Fitting a nanobody to a Rieske domain

The surface this nanobody covers is a patch of strands and loops on a Rieske 2Fe-2S domain-containing protein from an Actinomycetota bacterium. The strands offer aromatic and aliphatic side chains along with an arginine and a glutamine, while the loops add histidines, a proline and charges of both signs.

Target sequence: MDEANQDILACSVNELKDAGKYILNYCGEEIVLFWNQGEIKVINNICIHKKRKLSQGFILQNRVVCPGHQWAFNLDSGYCRERDRTQQIYQSRIENEKVIIEFIKPDPIDLPNCDKTI

Starting nanobody: EVQLVESGGGLVQTGGSLRLSCTASGSISRFSLMGWYRQVPGTQYELVAGIDSGGNTGYEDSVKGRFTISRDNAKNTLYLQMNSLKPEDTGMYYCAGYDPSSDENSWGQGTQVTVSS

The two are predicted to dock like this:
């Protein structure tokens, strides 16, 4: 049993389909879910570049475009090719018409929005 | 260094159409992504539509099916065709381009779109 893994209930599938996206906070992380091309994509909502919210951008194919400086992150890997940087993604599944996020506790040292040194 | 200038805004009735243009002082092929933002004063900017260097497009949900973004690299111009306009589309529309070599956006000064009932 992997004690570091935690499943969290996000929303119903119909809520996500209807809104196109859903935002939640868990364990100090703000997370956005997208309904994209019939799939559920889950990514940290706080852009690693300038902390703008990815939920305020848009989807371009299988990438989310940050509204700040238009960094585009692949929704499966979190990878931004133009900058060789990676945004945190999460796995998800559907149980009983509910969306479950398979949360893995991030390394505290690597938390992009909580681990700043001046 | 690359200046962007928007044009084509104006007053239009609900259901009408407008085509915005954004002309650059230099080559737009340098931008990995270009987009249109809009803002109603006192609110935050909304990224409305974007187009990458390969011609792939993305749209905010409220404008899908009504707005079309396109670019013409030969003319250094970005376009936004806005059809079936609604009062909630009213705002100042800004063109922006992201240059990954400088990690900077270029912004225009905006063009006003007002949709009356």
């Amino acid at each position: 049993m992997d004690e570091a893994n935690q499943d969290i209930l996000a929303c119903s599938v119909n809520e996500l389909k209807d809104a196109g996206k859903y935002i939640l906070n868990y364990c100090g992380e703000e997370i956005v879910l997208f309904w994209n091309q019939g799939e559920i994509k889950v990514i940290n909502n706080i852009c690693i570049h300038k902390k703008r919210k990815l939920s305020q951008g848009f989807i371009l194919q299988n990438r989310v475009v940050c509204p700040g400086h238009q960094w585009a992150f692949n929704l499966d890997s979190g990878y931004c090719r133009e900058r060789d940087r990676t945004q945190q993604i999460y796995q998800s599944r559907i149980e009983n018409e509910k969306v479950i996020i398979e949360f893995i506790k991030p390394d505290p040292i690597d938390l992009p929005n909580c681990d700043k040194t001046i | 260094e690359v200046q962007l200038v928007e044009s084509g805004g104006g007053l239009v009735q609900t259901g009408g159409s407008l085509r915005l243009s954004c002309t650059a002082s230099g080559s737009i092929s340098r931008f990995s992504l270009m987009g249109w933002y809009r803002q109603v004063p006192g609110t935050q900017y909304e990224l409305v539509a974007g187009i990458d260097s390969g011609g792939n497009t993305g749209y905010e949900d409220s404008v899908k099916g009504r707005f079309t973004i396109s670019r013409d690299n030969a003319k250094n111009t970005l376009y936004l065709q806005m059809n079936s306009l609604k009062p909630e589309d009213t705002g100042m529309y800004y063109c922006a381009g992201y240059d990954p070599s400088s990690d900077e956006n270029s912004w225009g000064q905006g063009t006003q779109v007002t949709v009356s009932s």

Every structure here, and every verdict on whether binding improves, weakens or holds, is computed rather than measured. Numbering runs sequentially along each chain, with no antibody scheme.

At the start, the binder's CDR1 loop rests on target Val65 and Gln70, and CDR2 meets Leu60, Gln61 and Arg63. Its framework covers target Phe58 and Pro67, while CDR3 reaches His49, His69, Gln70, Trp71, Glu82 and Arg83. Each candidate adds script-chosen replacements to the working design, the best binder so far.

1. What does L33I/D52N/P100E do to the starting design? Prediction: the candidate is a far poorer predicted binder. No reliable pose emerges, so only the old contacts offer clues. In CDR2, Asp52 forms a salt bridge with target Arg63, which neutral asparagine cannot reproduce. In CDR3, Pro100 lies against target Glu82, where a glutamate might be repelled. The start remains the working design.

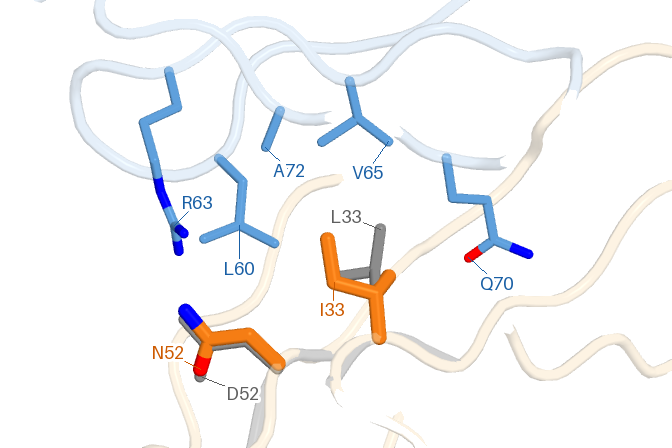
L33I and D52N are overlaid on the earlier pose near target Leu60, Arg63, Val65 and Gln70, with old side chains gray, new ones orange and target residues blue. Dashes in these pictures mark polar contacts in a single prediction; the description keeps to bonds found in a majority of the models.

2. How does G50S/D52V/N105R fare? Prediction: it is computed to be strongly unfavorable. The binder cannot be placed with confidence. Valine removes the charge that pairs with target Arg63, and a long, positive arginine replaces the compact CDR3 asparagine beside target His69. Either could contribute, as could the serine in CDR2.

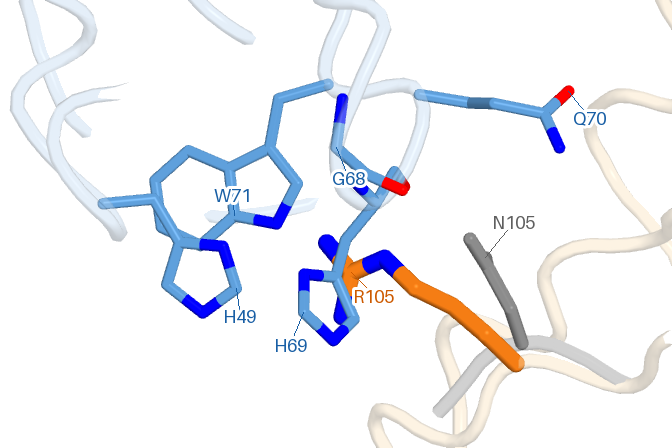
N105R is overlaid on the earlier pose beside target His49, His69 and Gln70.

3. What comes of L33I/G50P/E104N? Prediction: this is a far better predicted binder. In CDR2, Gly50 only grazes target Phe58 and Leu60, whereas proline settles against Phe58, plausibly giving the aromatic ring a nonpolar partner. Ile33 keeps leucine's contacts with target Val65 and Gln70, and Asn104 in CDR3 just reaches target His69. Elsewhere, binder Glu60 meets target Phe58, and new hydrogen bonds join the binder's Gly35 backbone to target Gln70 and binder Tyr37 to the target's Gly68 backbone. All three replacements carry forward.

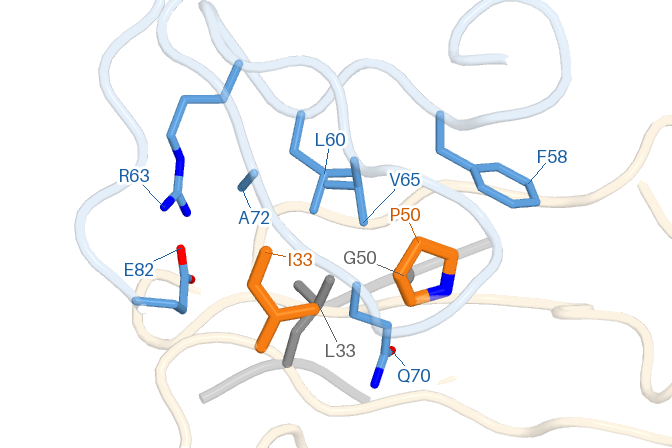
L33I and G50P appear with target Phe58, Leu60, Val65 and Gln70.

4. Does R30S/S32N/Y98R help or hurt? Prediction: it is computed to be favorable. In CDR3, Tyr98 lies against target His69, Trp71 and Glu82. Arginine keeps the last two, adds Gln70 and hydrogen-bonds to the His69 backbone, and its charge may suit the nearby glutamate. In CDR1, Asn32 preserves serine's hydrogen bond to target Glu82, while position 30 has no lasting contact. Binder Asp103 gains contact with target Trp71 but loses its hydrogen bond to His49. This becomes the working design.

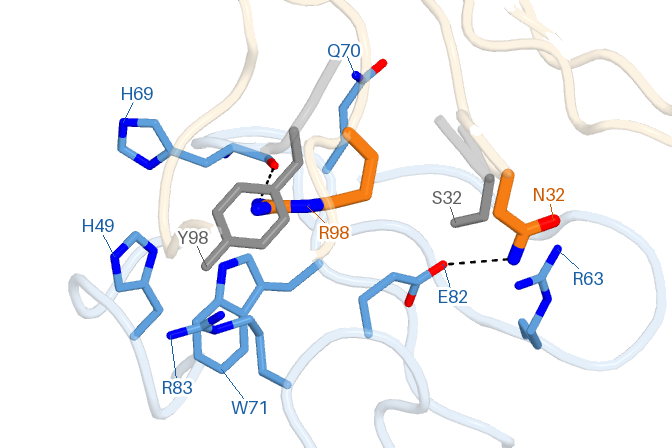
Y98R and S32N are shown among target His69, Gln70, Trp71 and Glu82.

5. What is the effect of I33L/Y59M/P100K? Prediction: the result is a much poorer predicted binder. Leu33 holds target Gln70 but lets go of Val65. Lys100 loses both proline's packing against target Glu82 and its backbone hydrogen bond to Arg83. Binder Arg98 gains a salt bridge with target Glu82, apparently too little compensation, while position 59 in CDR2 stays peripheral.

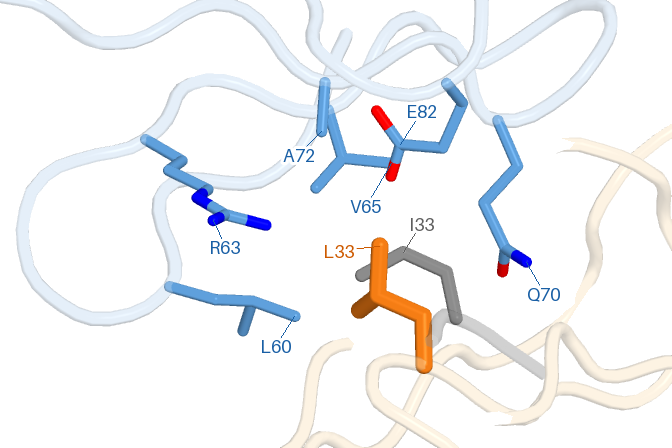
I33L is shown beside target Val65, Gln70 and Ala72.

6. Where does G58Y/S102Y/N105L lead? Prediction: it is computed to be highly unfavorable. No dependable pose is found. In the working design, Asn105 hydrogen-bonds to target Gln70, which a leucine side chain cannot do. The tyrosines replace small CDR2 and CDR3 residues that only skim the target, and may be hard to accommodate.

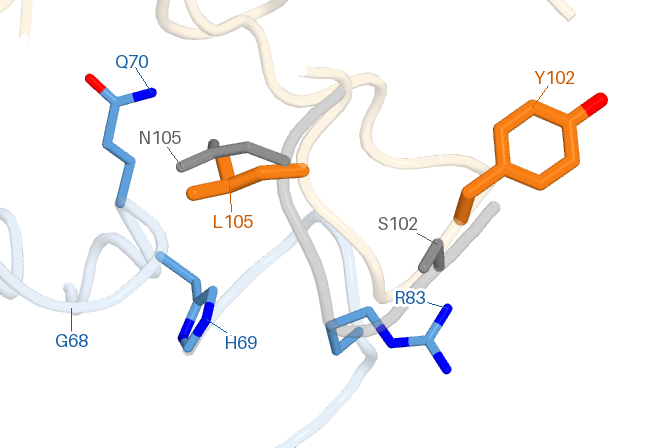
N105L and S102Y are overlaid on the earlier pose near target His69, Gln70 and Arg83.

7. How does I33V/A96G/P100M compare? Prediction: it is a far poorer predicted binder. With the pose uncertain, any explanation is tentative. Valine shortens the side chain that reaches target Val65 and Gln70, while adding a glycine and removing a proline could both loosen CDR3.

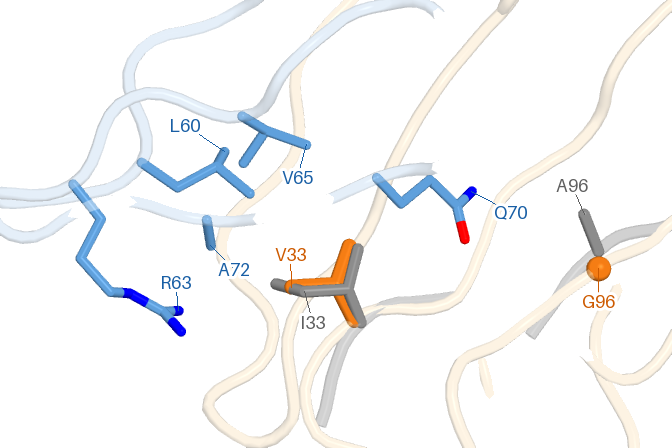
I33V and A96G appear with target Val65, Gln70 and Ala72.

8. What happens with I33Y/P100W/D103H? Prediction: the set is computed to be very unfavorable. The model settles on no convincing arrangement. Large rings may crowd the places where Ile33 meets target Val65 and Pro100 meets target Glu82. Histidine also removes the negative charge behind the salt bridge from Asp103, in CDR3, to target Arg83.

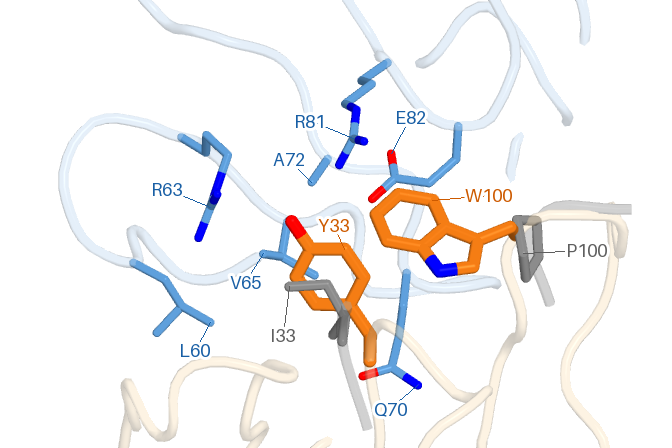
I33Y and P100W are drawn with target Val65, Gln70, Arg81 and Glu82.

9. What does G97S/S101R/N104S, all in CDR3, bring? Prediction: this candidate is a poorer predicted binder. Ser104 trades asparagine's packing against target His69 for a backbone hydrogen bond to Arg83, while binder Ser97 and Arg101 make little or no contact. Binder Arg98 loses its hold on target His69, Gln70 and Trp71 and sits close to Arg83. That meeting of positive charges may explain part of the decline.

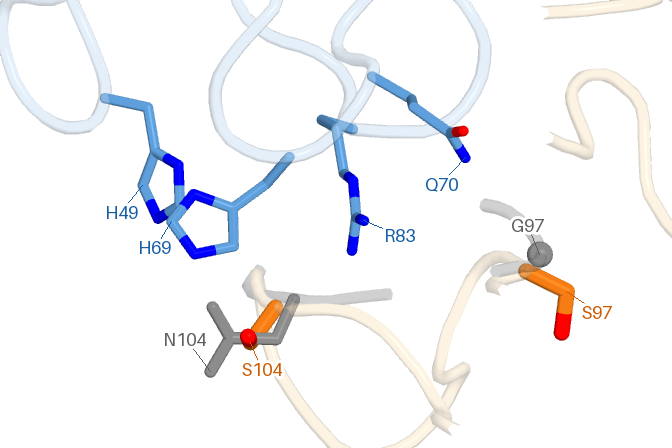
N104S and G97S are shown near target His49, His69, Gln70 and Arg83.

10. How does G97S/D103Y/N105H turn out? Prediction: it is computed to be strongly unfavorable. Its own contacts cannot be trusted, but two polar CDR3 residues give way to rings. Tyrosine cannot form Asp103's salt bridge with target Arg83, and histidine may not match the geometry of Asn105's hydrogen bond to target Gln70.

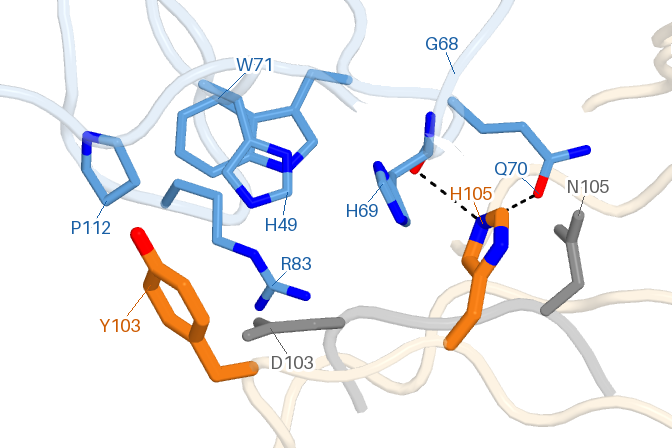
D103Y and N105H appear among target His49, His69, Gln70 and Arg83.

11. What follows from N32S/G35D/N105D? Prediction: a much poorer predicted binder results. There is no reliable pose to inspect. Serine at position 32 bonds to target Glu82 in an earlier working design, so the aspartates seem likelier causes. Binder Gly35 and Asn105 both hydrogen-bond to target Gln70, and burying acidic groups there could be costly.

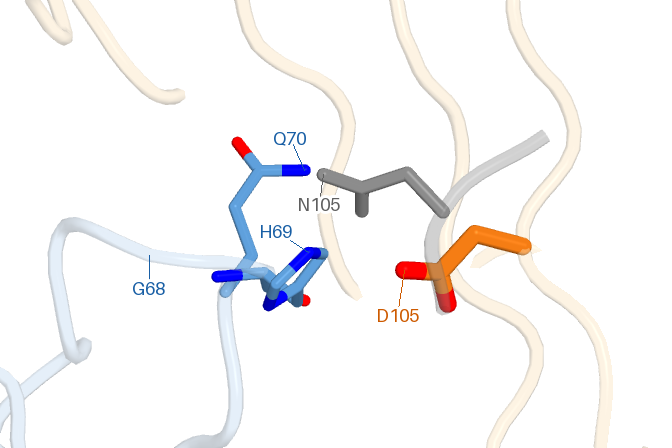
N105D is overlaid on the earlier pose beside target Gly68, His69 and Gln70.

12. Does N56S/R98K/S102D help or hurt? Prediction: it is computed to be highly unfavorable. Lys98 keeps arginine's charge and its contact with target Trp71, but loses His69, Gln70 and Glu82 and ends up beside the positive Arg83. Charge alone therefore seems insufficient at this position. Binder Ser56 hydrogen-bonds to target Gln61, and the Asp102 backbone to target Arg83, without rescuing the candidate.

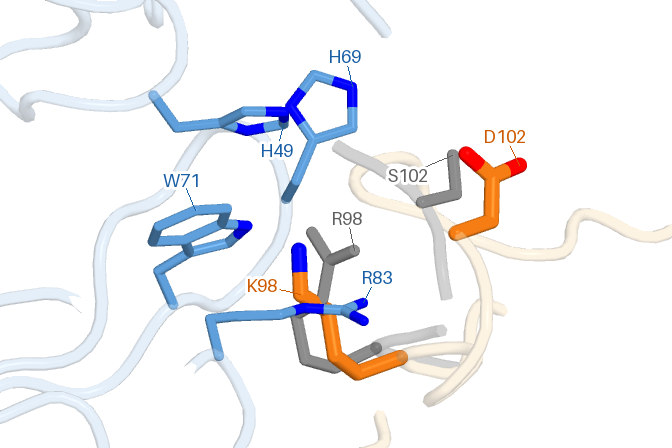
R98K and S102D appear near target Trp71 and Arg83, with the old binder laid onto the new pose.

13. What does M34H/S102W/N105Q do? Prediction: this is a far poorer predicted binder. Its placement on the target is unresolved. Glutamine keeps Asn105's amide but extends it, perhaps overshooting target Gln70. Binder Met34 and Ser102 hardly contact the target, so the contacts say little about their replacements.

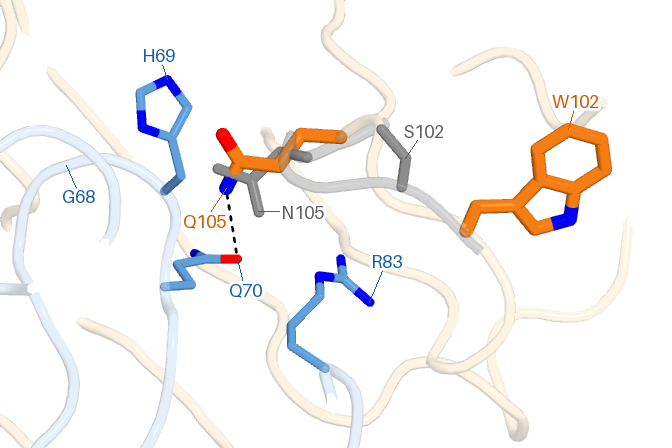
N105Q and S102W are drawn with target His69, Gln70 and Arg83.

14. How does Y59T/G97Y/S102P fare? Prediction: the combination is computed to be very unfavorable. None of these positions makes more than glancing contact before or after, yet the interface shifts. Target Gln70 hydrogen-bonds to binder Ile33 and Tyr37 instead of Gly35, and binder Asp52 leaves target Leu60. Losing a glycine and adding a proline may reshape CDR3 and disturb its neighbors.

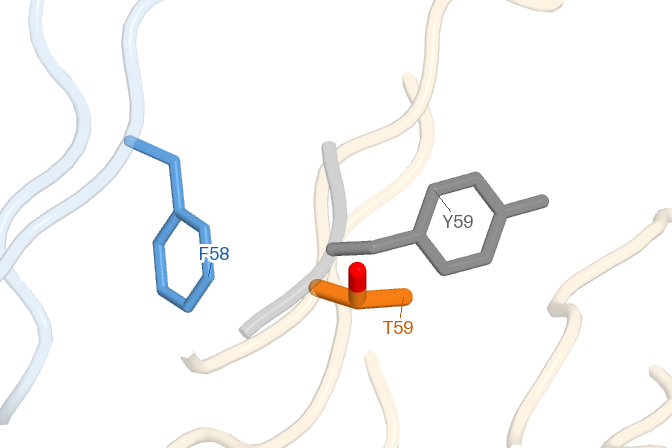
Y59T is shown next to target Phe58.

15. What comes of I33G/R98H/S101G? Prediction: it is a much poorer predicted binder. No trustworthy complex is obtained. Glycine deletes the CDR1 side chain that covers target Val65 and Gln70, and histidine may be too short to span target His69, Trp71 and Glu82 as Arg98 does.

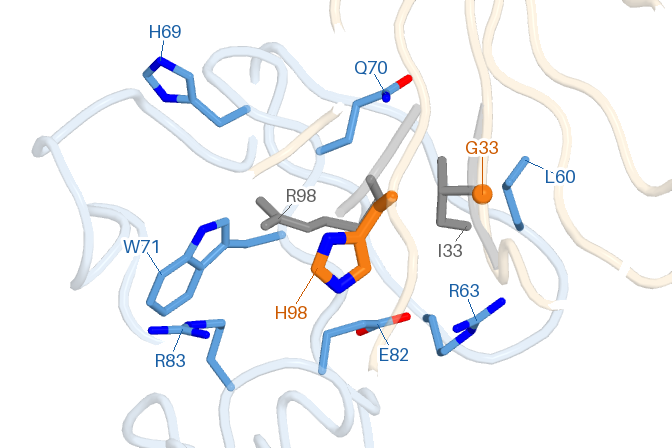
R98H and I33G are overlaid on the earlier pose near target His69, Gln70, Trp71 and Glu82.

16. Where does I28L/Y59I/R98Y lead? Prediction: it is computed to be favorable. Tyr98 gives up arginine's bond to the target His69 backbone, but lies against His69, Trp71, Glu82 and Arg83 and hydrogen-bonds to the last. A neutral ring plausibly suits this mix of aromatic and charged groups. Binder Asn32 gains packing against target Arg81 and Glu82, and the binder's Ala96 backbone bonds to target Gln70. Leu28 in CDR1 has no steady contact, and Ile59 only brushes target Phe58. Since the opposite swap at 98 is part of favorable candidate 4, the accompanying replacements may matter. All three enter the working design.

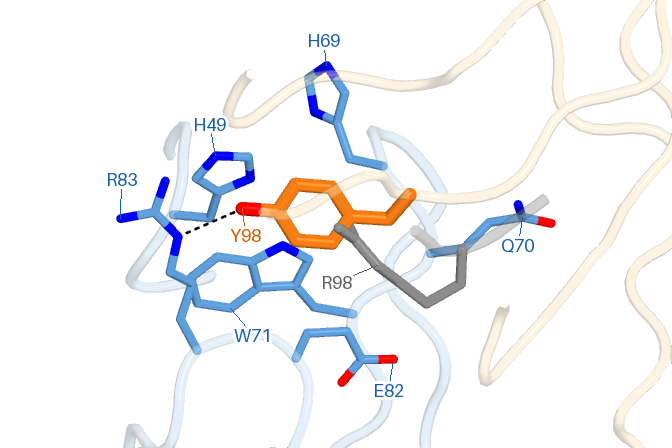
R98Y appears among target His69, Trp71, Glu82 and Arg83.

17. What is the effect of N32Y/N56L/D103Y? Prediction: the candidate is a far poorer predicted binder. Tyr103 makes no lasting contact, forfeiting aspartate's hydrogen bond to target His49 and salt bridge with Arg83. Leu56 still touches target Gln61 but loses the hydrogen bond. Tyr32 keeps target Glu82 and trades Arg81 for a bond to Arg63, which seemingly cannot offset these polar losses.

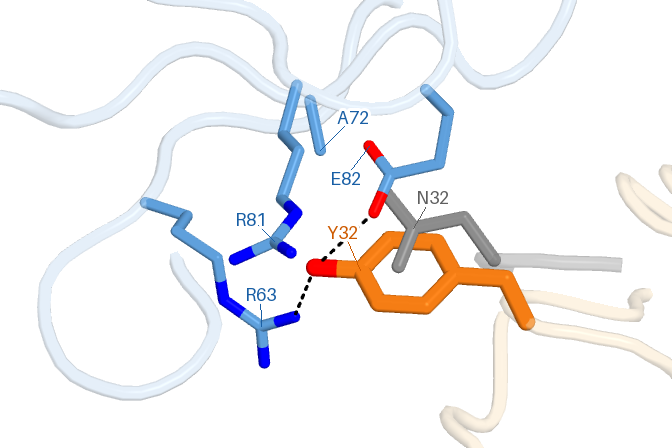
N32Y is drawn with target Arg63, Ala72, Arg81 and Glu82.

18. How does Y98S/D103R/N105D compare? Prediction: it is computed to be strongly unfavorable. Ser98 still hydrogen-bonds to target Arg83 but lacks the ring that meets His69 and Trp71. Arg103 reverses a charge and leaves target His49 and Arg83 for the Arg81 backbone. Asp105 takes over the salt bridge with target Arg83, and the binder's framework gains contacts with target Arg52, suggesting a shifted and less suitable fit.

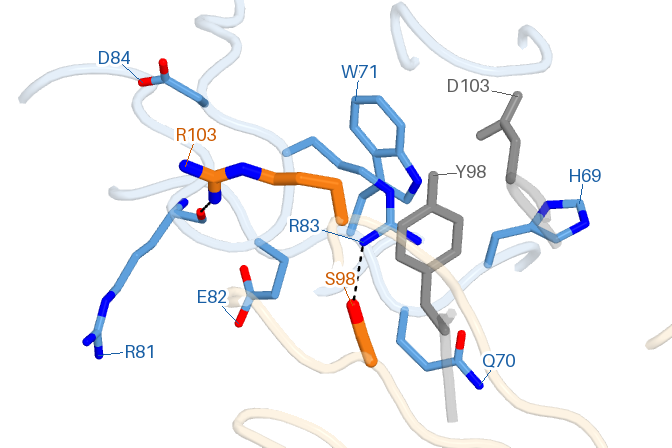
Y98S and D103R are shown with target Trp71, Arg81, Glu82 and Arg83.

The best design overall is candidate 16, which carries I28L/R30S/S32N/L33I/G50P/Y59I/E104N relative to the start. It is a far better predicted binder than the starting nanobody, and its interface is modelled with confidence.

Final sequence: EVQLVESGGGLVQTGGSLRLSCTASGSLSSFNIMGWYRQVPGTQYELVAPIDSGGNTGIEDSVKGRFTISRDNAKNTLYLQMNSLKPEDTGMYYCAGYDPSSDNNSWGQGTQVTVSS

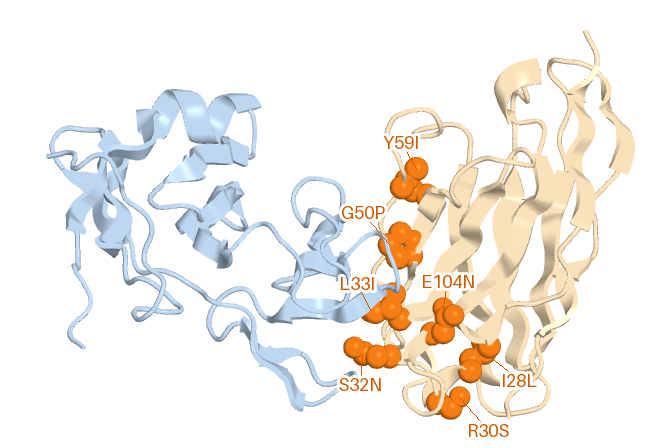
The whole final complex shows the target in pale blue and the binder in pale orange, with side chains that differ from the start as orange spheres.

What does this target want from a binder? The replacements all come in groups, so preferences at single positions are inferences. Over the strands, the predictions favor compact nonpolar side chains: binder Ile33 against target Val65, Gln70 and Ala72, and binder Pro50 and Leu47 against target Phe58. Alongside, they favor an acidic Asp52 for target Arg63 and a hydrogen-bonding Asn56 for target Gln61. The binder's small Gly35 and Ala96 offer their backbones to target Gln70, and its Tyr37 bonds to the backbone of target Gly68.

Toward the loops, the predictions favor a large side chain at binder position 98 that can both pack and hydrogen-bond, tyrosine or arginine, across target His69, Trp71 and Glu82. They also favor Pro100 and an acidic Asp103 facing target Arg83, with asparagines at binder position 32 for target Glu82 and at 104 and 105 for target His69.

Every candidate that replaces binder Asp52, Pro100, Ser102, Asp103 or Asn105 is a far poorer predicted binder, as are those with lysine, histidine or serine at 98. The predictions argue against removing the acids that face the target's arginines, shrinking or greatly enlarging Ile33, and putting bulky rings in place of small residues that only skim the surface.